Antibody changes at a helical site on Protein yippee-like

An arginine in a short helix, with a leucine and a tyrosine nearby, marks this site on Protein yippee-like from Brassicaceae. The binder is an antibody Fv. All structures and binding effects here are computed, not measured, and may be mistaken.

Target: MGESKTLPKYFYLISKKFVGASGAAFMFSQAMNVVVGPKIGRKLLTGSYVVEDVMCSKCGEKLGWKYVETFNLKQRYKEGMFVIEKLKLTKKY

Starting design: VH: EVQLVESGGGLVQPGGSLRLSCAASGFTFSDYFIHWVRQSPGKGLEWVARIYPKFLTTRYADSVKGRFTISADTSKNTAYLQMNSLRAEDTAIYYCSRASPKSDLGFDYWGQGTLVTVSS VL: DIQMTQSPILLSASVGDRVTITCRASQDVEDQVAWYQQRTNGSPRLLIYSASNLYSGVPSRFSGSRSGTDFTLTISSLQPEDIADYYCQQIYISRTTFGAGTKVEIK

Structure prediction before any mutation:
């Protein structure tokens, strides 16, 4: 278990009810020590979105995605939120 | 009874600042988006910004990015719009309104508005 | 940005007339359109949401419809209290936009 300032950190768990490429995923309102990729259109289970891939700032490992644009009011709360695959998390939340 | 009450409007010189308040009552404040929408003769109704107080996430219109900041104090059931570097084209009546993230309803309640005049 | 092109700008009609206001979105917005009434010196009041659903407390003479990107607000029998400005709004994206408005007046 590292104490490095450069490892990804996630704050304010919102939901554990998401699904990513490797299975279960968790939504957080904040993430640190990550970088985002280009904006891309993506069709997910709940609809279409514009997202940015989220990667570890140190090693480049893909961790999940960040919601950028949503296309209906019921999904709007997701804008700005980070979804991180459970297998990519540390147990610190 | 759901109410939204704006305050803080007034006359200000170009380049100046104002802070608007939107006091909410009659509903669970943190469960709703709070929006600022302004209305002027030249541009009609124009959305300005929104906040989701539960997570404090924000969005802004391009015309105000970098100059305006929306915020919320859930202990006071109040949203704020800090307006800096004001320009003549910011002159408008500013409304706050709400929208539910759990329904298809539009902006179902609006305040009475507060007038902001930006003039030399 | 999604433009909402509203017509007519001005509509004069008699009490009892059927009144129709049209709004065209510049792209597909699904049913994510609302309609508002604004009386002189008043605030916008929600009339219709999701293109065709009547908001609670709004008289049943108001209705909304959609055909593709064309949206319509109808007042089946115009009443004196319906003198107001009317606006459409898309809420399909966070950068919500409004039509330019339609002034409805009595002849």
């Amino acid at each position: 278990m590292g104490e490095s300032k450069t490892l990804p950190k996630y704050f304010y768990l919102i939901s554990k009810k998401f699904v990513g490429a490797s299975g279960a995923a968790f939504m957080f309102s904040q993430a640190m020590n990550v970088v985002v990729g280009p904006k891309i259109g993506r069709k997910l289970l709940t609809g279409s979105y514009v997202v940015e891939d989220v990667m570890c700032s140190k090693c480049g490992e893909k961790l999940g995605w960040k919601y950028v644009e949503t296309f209906n009011l019921k999904q709007r709360y997701k804008e700005g939120m980070f979804v991180i695959e459970k297998l990519k998390l540390t147990k610190k939340y | 009874e759901v109410q939204l009450v704006e305050s803080g409007g007034g006359l200000v010189q170009p380049g100046g600042s104002l802070r608007l308040s939107c006091a909410a009552s009659g509903f669970t404040f943190s469960d709703y988006f709070i929006h600022w929408v302004r209305q002027s003769p030249g541009k009609g109704l124009e959305w300005v910004a929104r906040i989701y107080p539960k997570f404090l996430t924000t969005r802004y219109a391009d015309s105000v990015k970098g100059r305006f900041t929306i915020s919320a104090d859930t202990s006071k059931n109040t949203a704020y719009l800090q307006m800096n570097s004001l320009r003549a084209e910011d002159t408008a009546i500013y409304y706050c309104s709400r929208a539910s993230p759990k329904s298809d309803l539009g902006f179902d309640y609006w305040g009475q508005g507060t007038l902001v005049t930006v003039s030399s | 940005d999604i433009q909402m092109t509203q017509s007519p700008i001005l509509l004069s009609a008699s009490v009892g007339d059927r009144v129709t206001i049209t709004c065209r979105a510049s792209q597909d917005v699904e049913d994510q359109v609302a309609w508002y009434q604004q009386r002189t010196n008043g605030s916008p009041r929600l009339l219709i949401y999701s293109a065709s659903n009547l908001y609670s407390g709004v008289p049943s003479r108001f209705s909304g419809s959609r055909s593709g990107t064309d949206f319509t607000l109808t007042i089946s029998s115009l009443q004196p209290e319906d003198i107001a400005d009317y606006y459409c709004q898309q809420i399909y994206i966070s950068r919500t936009t409004f039509g330019a408005g339609t002034k409805v007046e009595i002849k």

Numbering is sequential along each chain. Antibody residues are marked heavy or light, and the rest are the target's. At the start, light CDR-L3 lies against Phe71, Leu73 and Arg76, while heavy CDR-H2 covers Ile14, Tyr77 and Met81. Both chains reach Glu79. Each design is built on and compared with the best so far, the working design.

Design 1. Light S94D scores far below the starting design and is dropped. Light Ser94, in CDR-L3, hydrogen-bonds to Glu79. With aspartate there is no reliable pose to inspect, but placing a negative charge beside Glu79 probably turns an attraction into a repulsion.

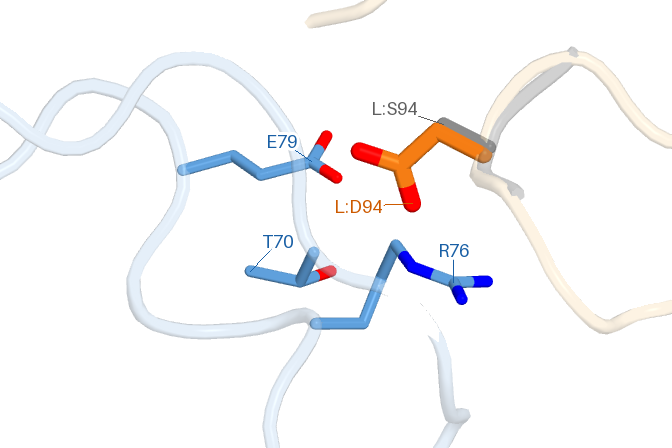
Light S94D overlaid on the earlier pose near Thr70, Arg76 and Glu79, with the old side chain gray, the new one orange and target residues blue. The close-ups each come from a single predicted structure, whose polar contacts are dashed; the text counts only contacts that most of the models share.

Design 2. Light I91V scores above the starting design and becomes the working design. Like isoleucine, valine at this CDR-L3 position rests against Leu73 and hydrogen-bonds to Arg76 through its main chain. Across the interface, heavy Asp104 gains contact with Lys74 and hydrogen bonds to the backbone of Leu73 and Lys74. The shorter side chain may let the helix settle closer to CDR-H3.

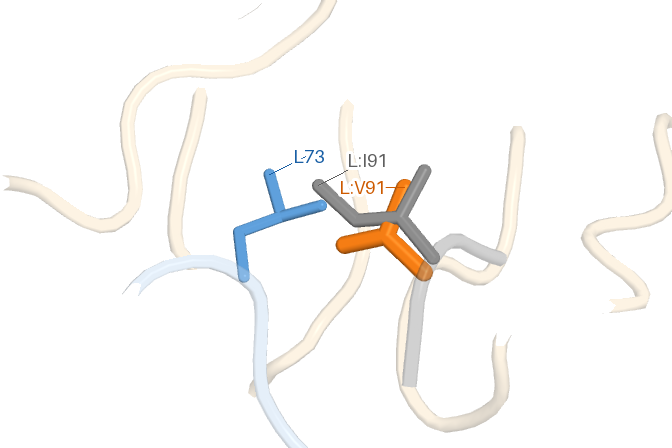
Light I91V beside Leu73.

Design 3. Heavy G106P + light I93V scores above the working design, and both changes are kept. In CDR-H3, heavy Gly106 only grazes Leu73, whereas proline sets a nonpolar ring against it and may stiffen the loop. Light Val93 keeps isoleucine's contact with Phe71. Heavy Arg50 now lies against Arg76 despite their like charges, and heavy Asp104 loses its hydrogen bonds to the target backbone. Better cover for Leu73 is a plausible cause, but neither change is tested alone.

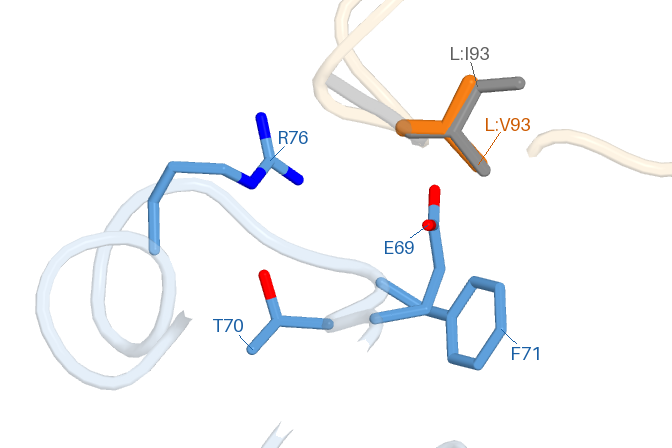
Light I93V with Glu69, Thr70, Phe71 and Arg76.

Design 4. Heavy R59V scores level with the working design and is not adopted. Heavy Arg59, in CDR-H2, forms salt bridges with Glu69 and Glu79 and a hydrogen bond to the Val68 backbone. Valine gives these up and merely brushes Glu79. The bridges may be worth little because water competes for the charges, or because heavy Arg50 already pairs with Glu79.

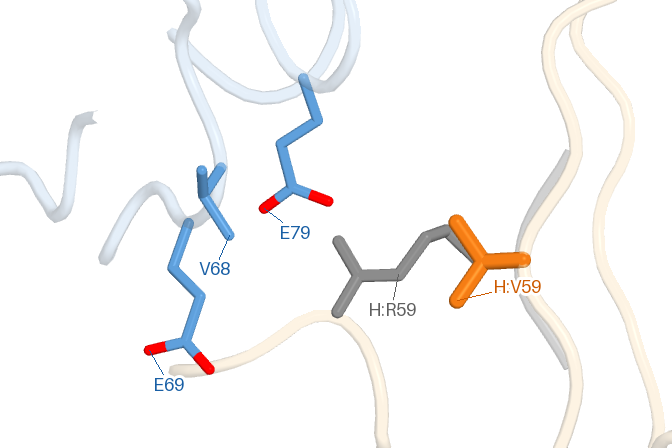
Heavy R59V near Val68, Glu69 and Glu79.

Design 5. With heavy S103V + L105R, the score falls far below that of the working design, which stands. Both original CDR-H3 residues skim Leu73, and heavy Ser103 also skims Lys74. The new design has no dependable pose. A branched valine could crowd the helix, and arginine brings positive charge toward Lys74 and Arg76, but their effects cannot be separated.

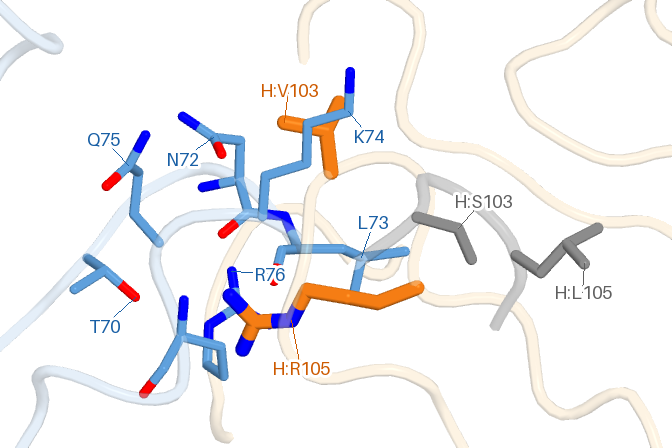
Heavy S103V + L105R overlaid on the earlier pose, beside Thr70 and the stretch from Asn72 to Arg76.

Design 6. Light Y92L leaves the score about where it was, so tyrosine stays. Leucine at this CDR-L3 position preserves both the packing against Phe71 and the main-chain hydrogen bond to Arg76. Light Gln32 trades its contact with Asn72 for a hydrogen bond to the Phe71 backbone. An aromatic ring appears unnecessary here.

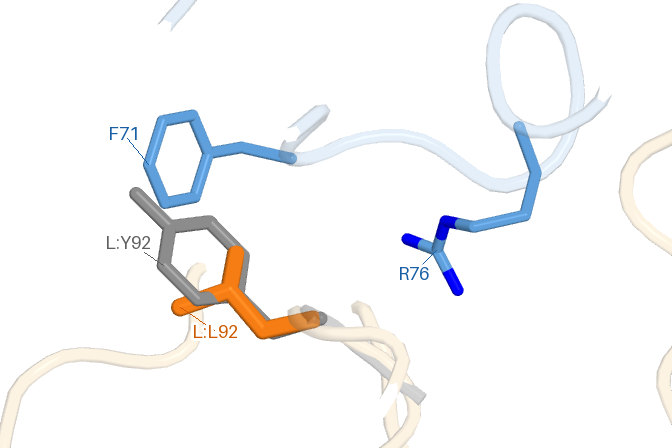
Light Y92L with Phe71 and Arg76.

Design 7. Heavy T57K scores above the working design and replaces it. Threonine at this CDR-H2 position touches only Met81. Lysine lies along Met81 and Ser29 and reaches far enough to hydrogen-bond to the backbone of Ser29 and Gly80. Heavy Tyr52 also gains contact with Met81, and heavy Phe55 with Tyr12. Lysine likely suits these strands because its hydrocarbon stem covers the methionine while its amino group donates to backbone carbonyls.

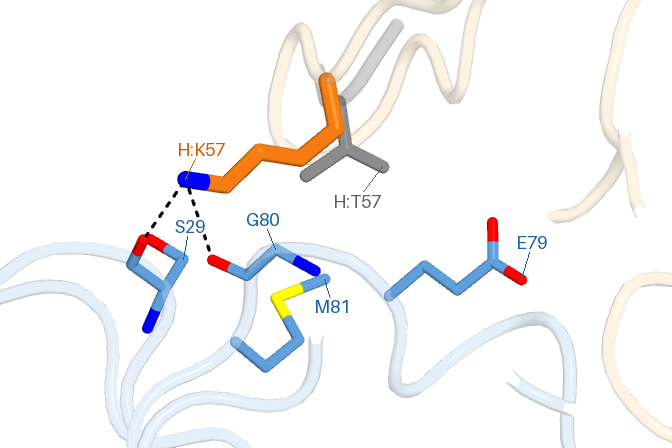
Heavy T57K with Ser29, Glu79, Gly80 and Met81.

Design 8. Heavy S103W lands far below the working design and is discarded. Serine makes only glancing contact with Leu73 and Lys74, and tryptophan yields no trustworthy pose. Together with design 5, this suggests that the position has little room or that the loop's shape depends on a small polar residue. A light contact need not mean a space waiting to be filled.

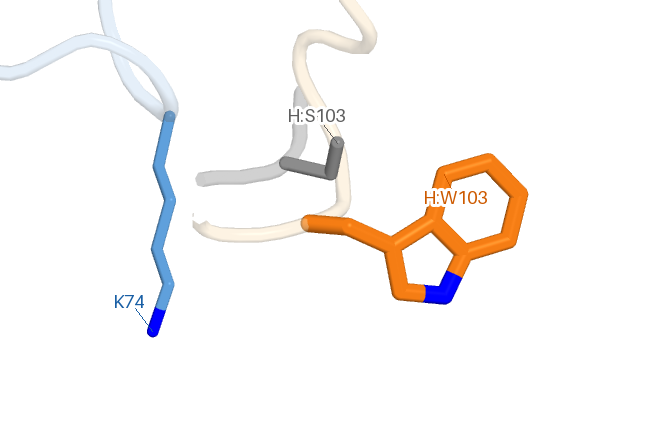
Heavy S103W near Lys74.

Design 9. Heavy F55N + K57R scores below the working design, and neither change is kept. Heavy Phe55, in CDR-H2, spreads over Tyr12, Ile14, Ser29 and Met81, while asparagine scarcely reaches Ser29 and Met81. Arginine retains lysine's hydrogen bonds but lies against Gly80 instead of those two residues. Heavy Tyr52 also leaves Met81. Lost nonpolar cover is the likely cost, and either change could contribute.

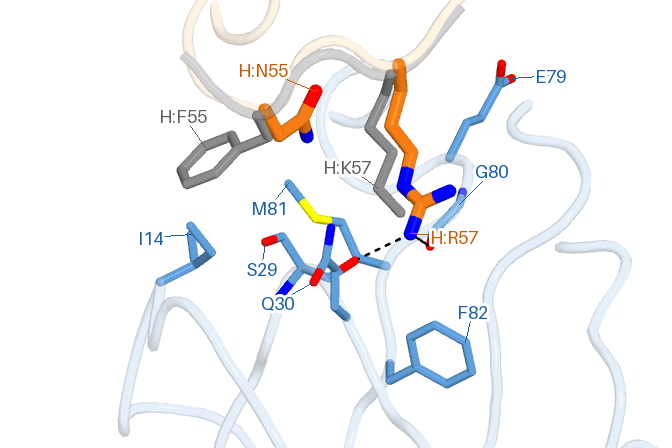
Heavy F55N + K57R with Ile14, Ser29, Gln30 and the stretch from Glu79 to Phe82.

Design 10. Heavy K57T + light V93Q comes in below the working design and is set aside. Threonine gives up the hydrogen bonds to Ser29 and Gly80 and hardly meets Met81. The contacts that heavy Tyr52 and Phe55 gained in design 7 disappear, as does a backbone hydrogen bond between heavy Pro101 and Tyr77. Light Gln93 still rests on Phe71, and light Ser94 gains a hydrogen bond to Arg76. Undoing design 7 could explain the drop, leaving glutamine's own effect uncertain.

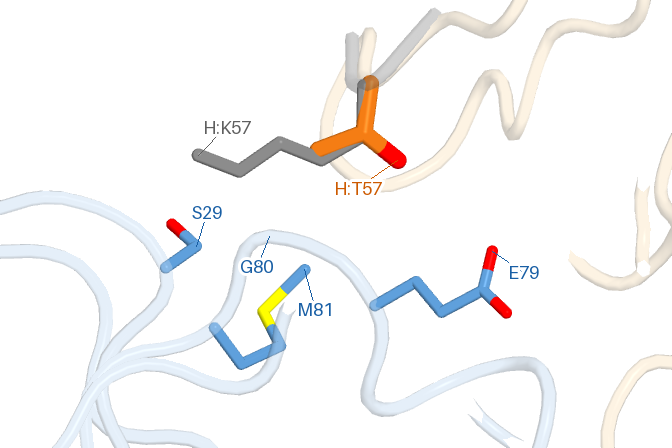
Heavy K57T with Ser29, Glu79, Gly80 and Met81.

Design 11. Heavy S30T scores about even with the working design and is not carried forward. Neither serine nor threonine at this CDR-H1 position makes lasting contact with the target, so the added methyl group has nothing evident to act on.

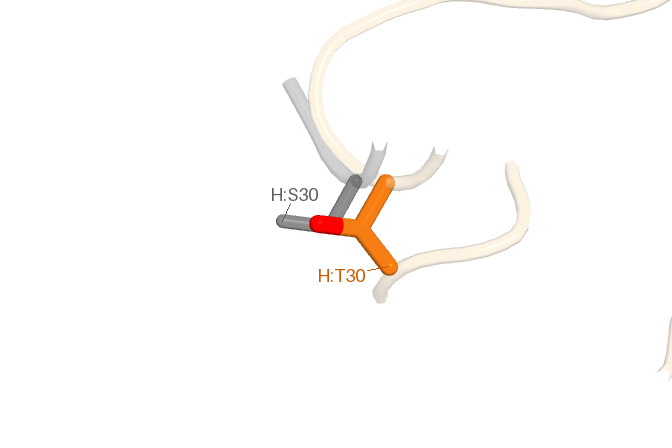
Heavy S30T, with no target residue close enough to draw.

Design 12. Heavy F33L makes no clear difference to the score, and phenylalanine remains. Both side chains pack against Arg76 from CDR-H1. Heavy Pro101 gains a backbone hydrogen bond with Arg76, and the close approach between the positive charges of heavy Arg50 and Arg76 is relieved. These apparent gains bring no net benefit, and the contacts do not show why.

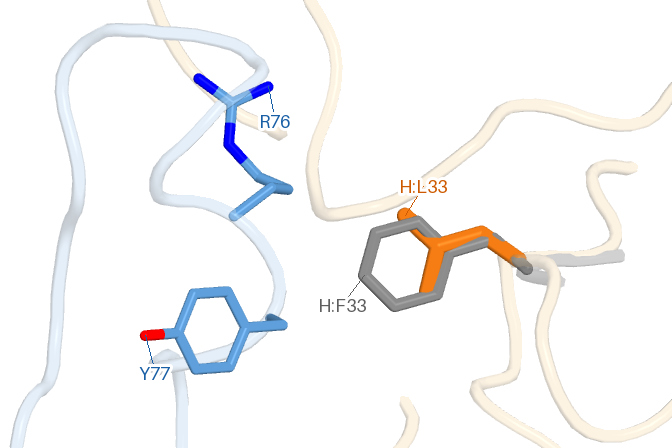
Heavy F33L with Arg76 and Tyr77.

Design 13. Heavy F55A + K102I scores below the working design and is dropped. Alanine keeps Met81 but loses phenylalanine's reach to Tyr12, Ile14 and Ser29. In CDR-H3, isoleucine lies against Tyr77 as heavy Lys102 does. As in design 9, the contacts point toward the missing ring, although heavy Phe55 is never changed alone.

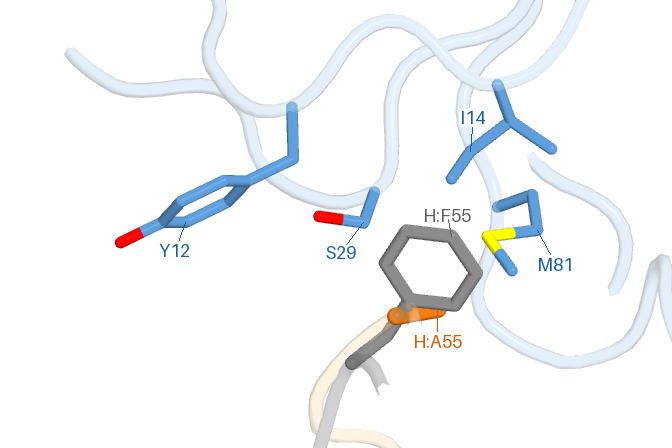
Heavy F55A with Tyr12, Ile14, Ser29 and Met81.

Design 14. Light Y92M scores on a par with the working design, which is retained. Methionine keeps tyrosine's contacts with Phe71 and Arg76 and adds a backbone hydrogen bond with Asn72. Light Gln32 again bonds to the Phe71 backbone, while heavy Asp104 loses its salt bridge with Lys74. The gains and the loss may cancel, or may all be minor.

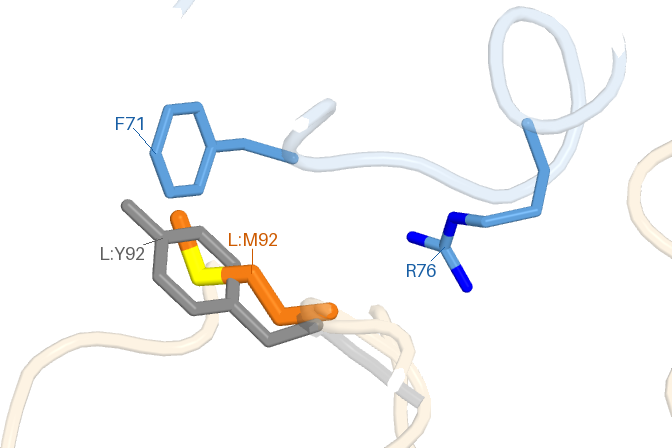
Light Y92M with Phe71 and Arg76.

Design 15. Light Y92I also scores roughly level and is not adopted. The Phe71 packing and the main-chain bond to Arg76 survive. Light Gln32 gains its bond to the Phe71 backbone, and heavy Phe55 loses Tyr12. Tyrosine, leucine, methionine and isoleucine all serve, probably because each covers Phe71 and the hydrogen bond needs no particular side chain.

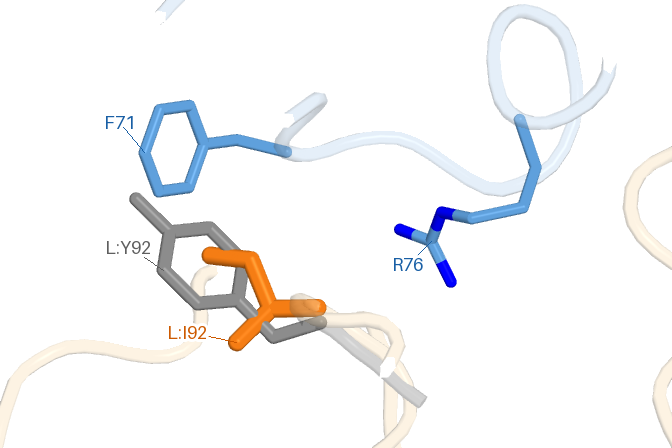
Light Y92I with Phe71 and Arg76.

Design 16. Heavy R59T + S103W scores far below the working design and is discarded. Threonine removes the charge that pairs with Glu69 and Glu79, and tryptophan adds bulk beside Leu73 and Lys74. No credible pose emerges. Tryptophan alone has this effect in design 8, while losing the arginine is neutral in design 4, so tryptophan is the likely cause.

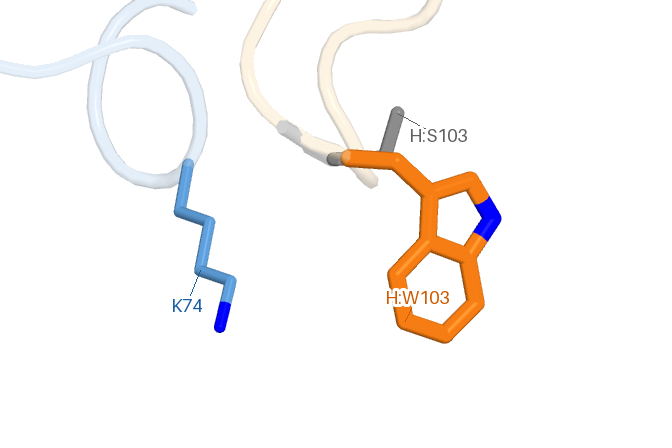
Heavy S103W overlaid on the earlier pose near Lys74.

The best overall is design 7, which carries heavy T57K + G106P and light I91V + I93V. It scores far above the starting design, and its interface is predicted with confidence.

Final design: VH: EVQLVESGGGLVQPGGSLRLSCAASGFTFSDYFIHWVRQSPGKGLEWVARIYPKFLKTRYADSVKGRFTISADTSKNTAYLQMNSLRAEDTAIYYCSRASPKSDLPFDYWGQGTLVTVSS VL: DIQMTQSPILLSASVGDRVTITCRASQDVEDQVAWYQQRTNGSPRLLIYSASNLYSGVPSRFSGSRSGTDFTLTISSLQPEDIADYYCQQVYVSRTTFGAGTKVEIK

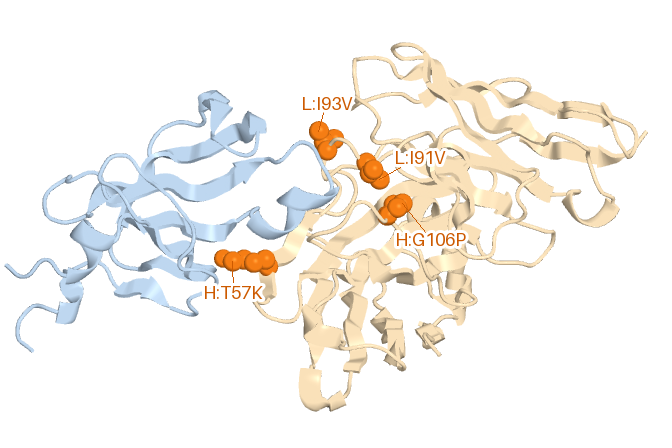
The final complex, with the target pale blue, the antibody pale orange and the side chains that differ from the start as orange spheres.

Around the target's helix, the predictions favor compact nonpolar side chains: valine at light 91 against Leu73 and, supported only as a pair, proline at heavy 106 against Leu73 with valine at light 93 against Phe71. Light 92 accepts various sizable hydrophobic residues, with its main chain and that of light 91 holding Arg76. On the neighboring surface, they favor lysine at heavy 57, lying along Met81 and bonding to the Ser29 and Gly80 backbone, and probably a broad ring at heavy 55 over Tyr12 and Ile14.

Glu79 is met by heavy Arg50 and light Ser94, while the salt bridges of heavy Arg59 appear dispensable. The changes to avoid for predicted binding are an acid at light 94, bulk at heavy 103 and, less certainly, positive charge at heavy 105 or a smaller side chain at heavy 55.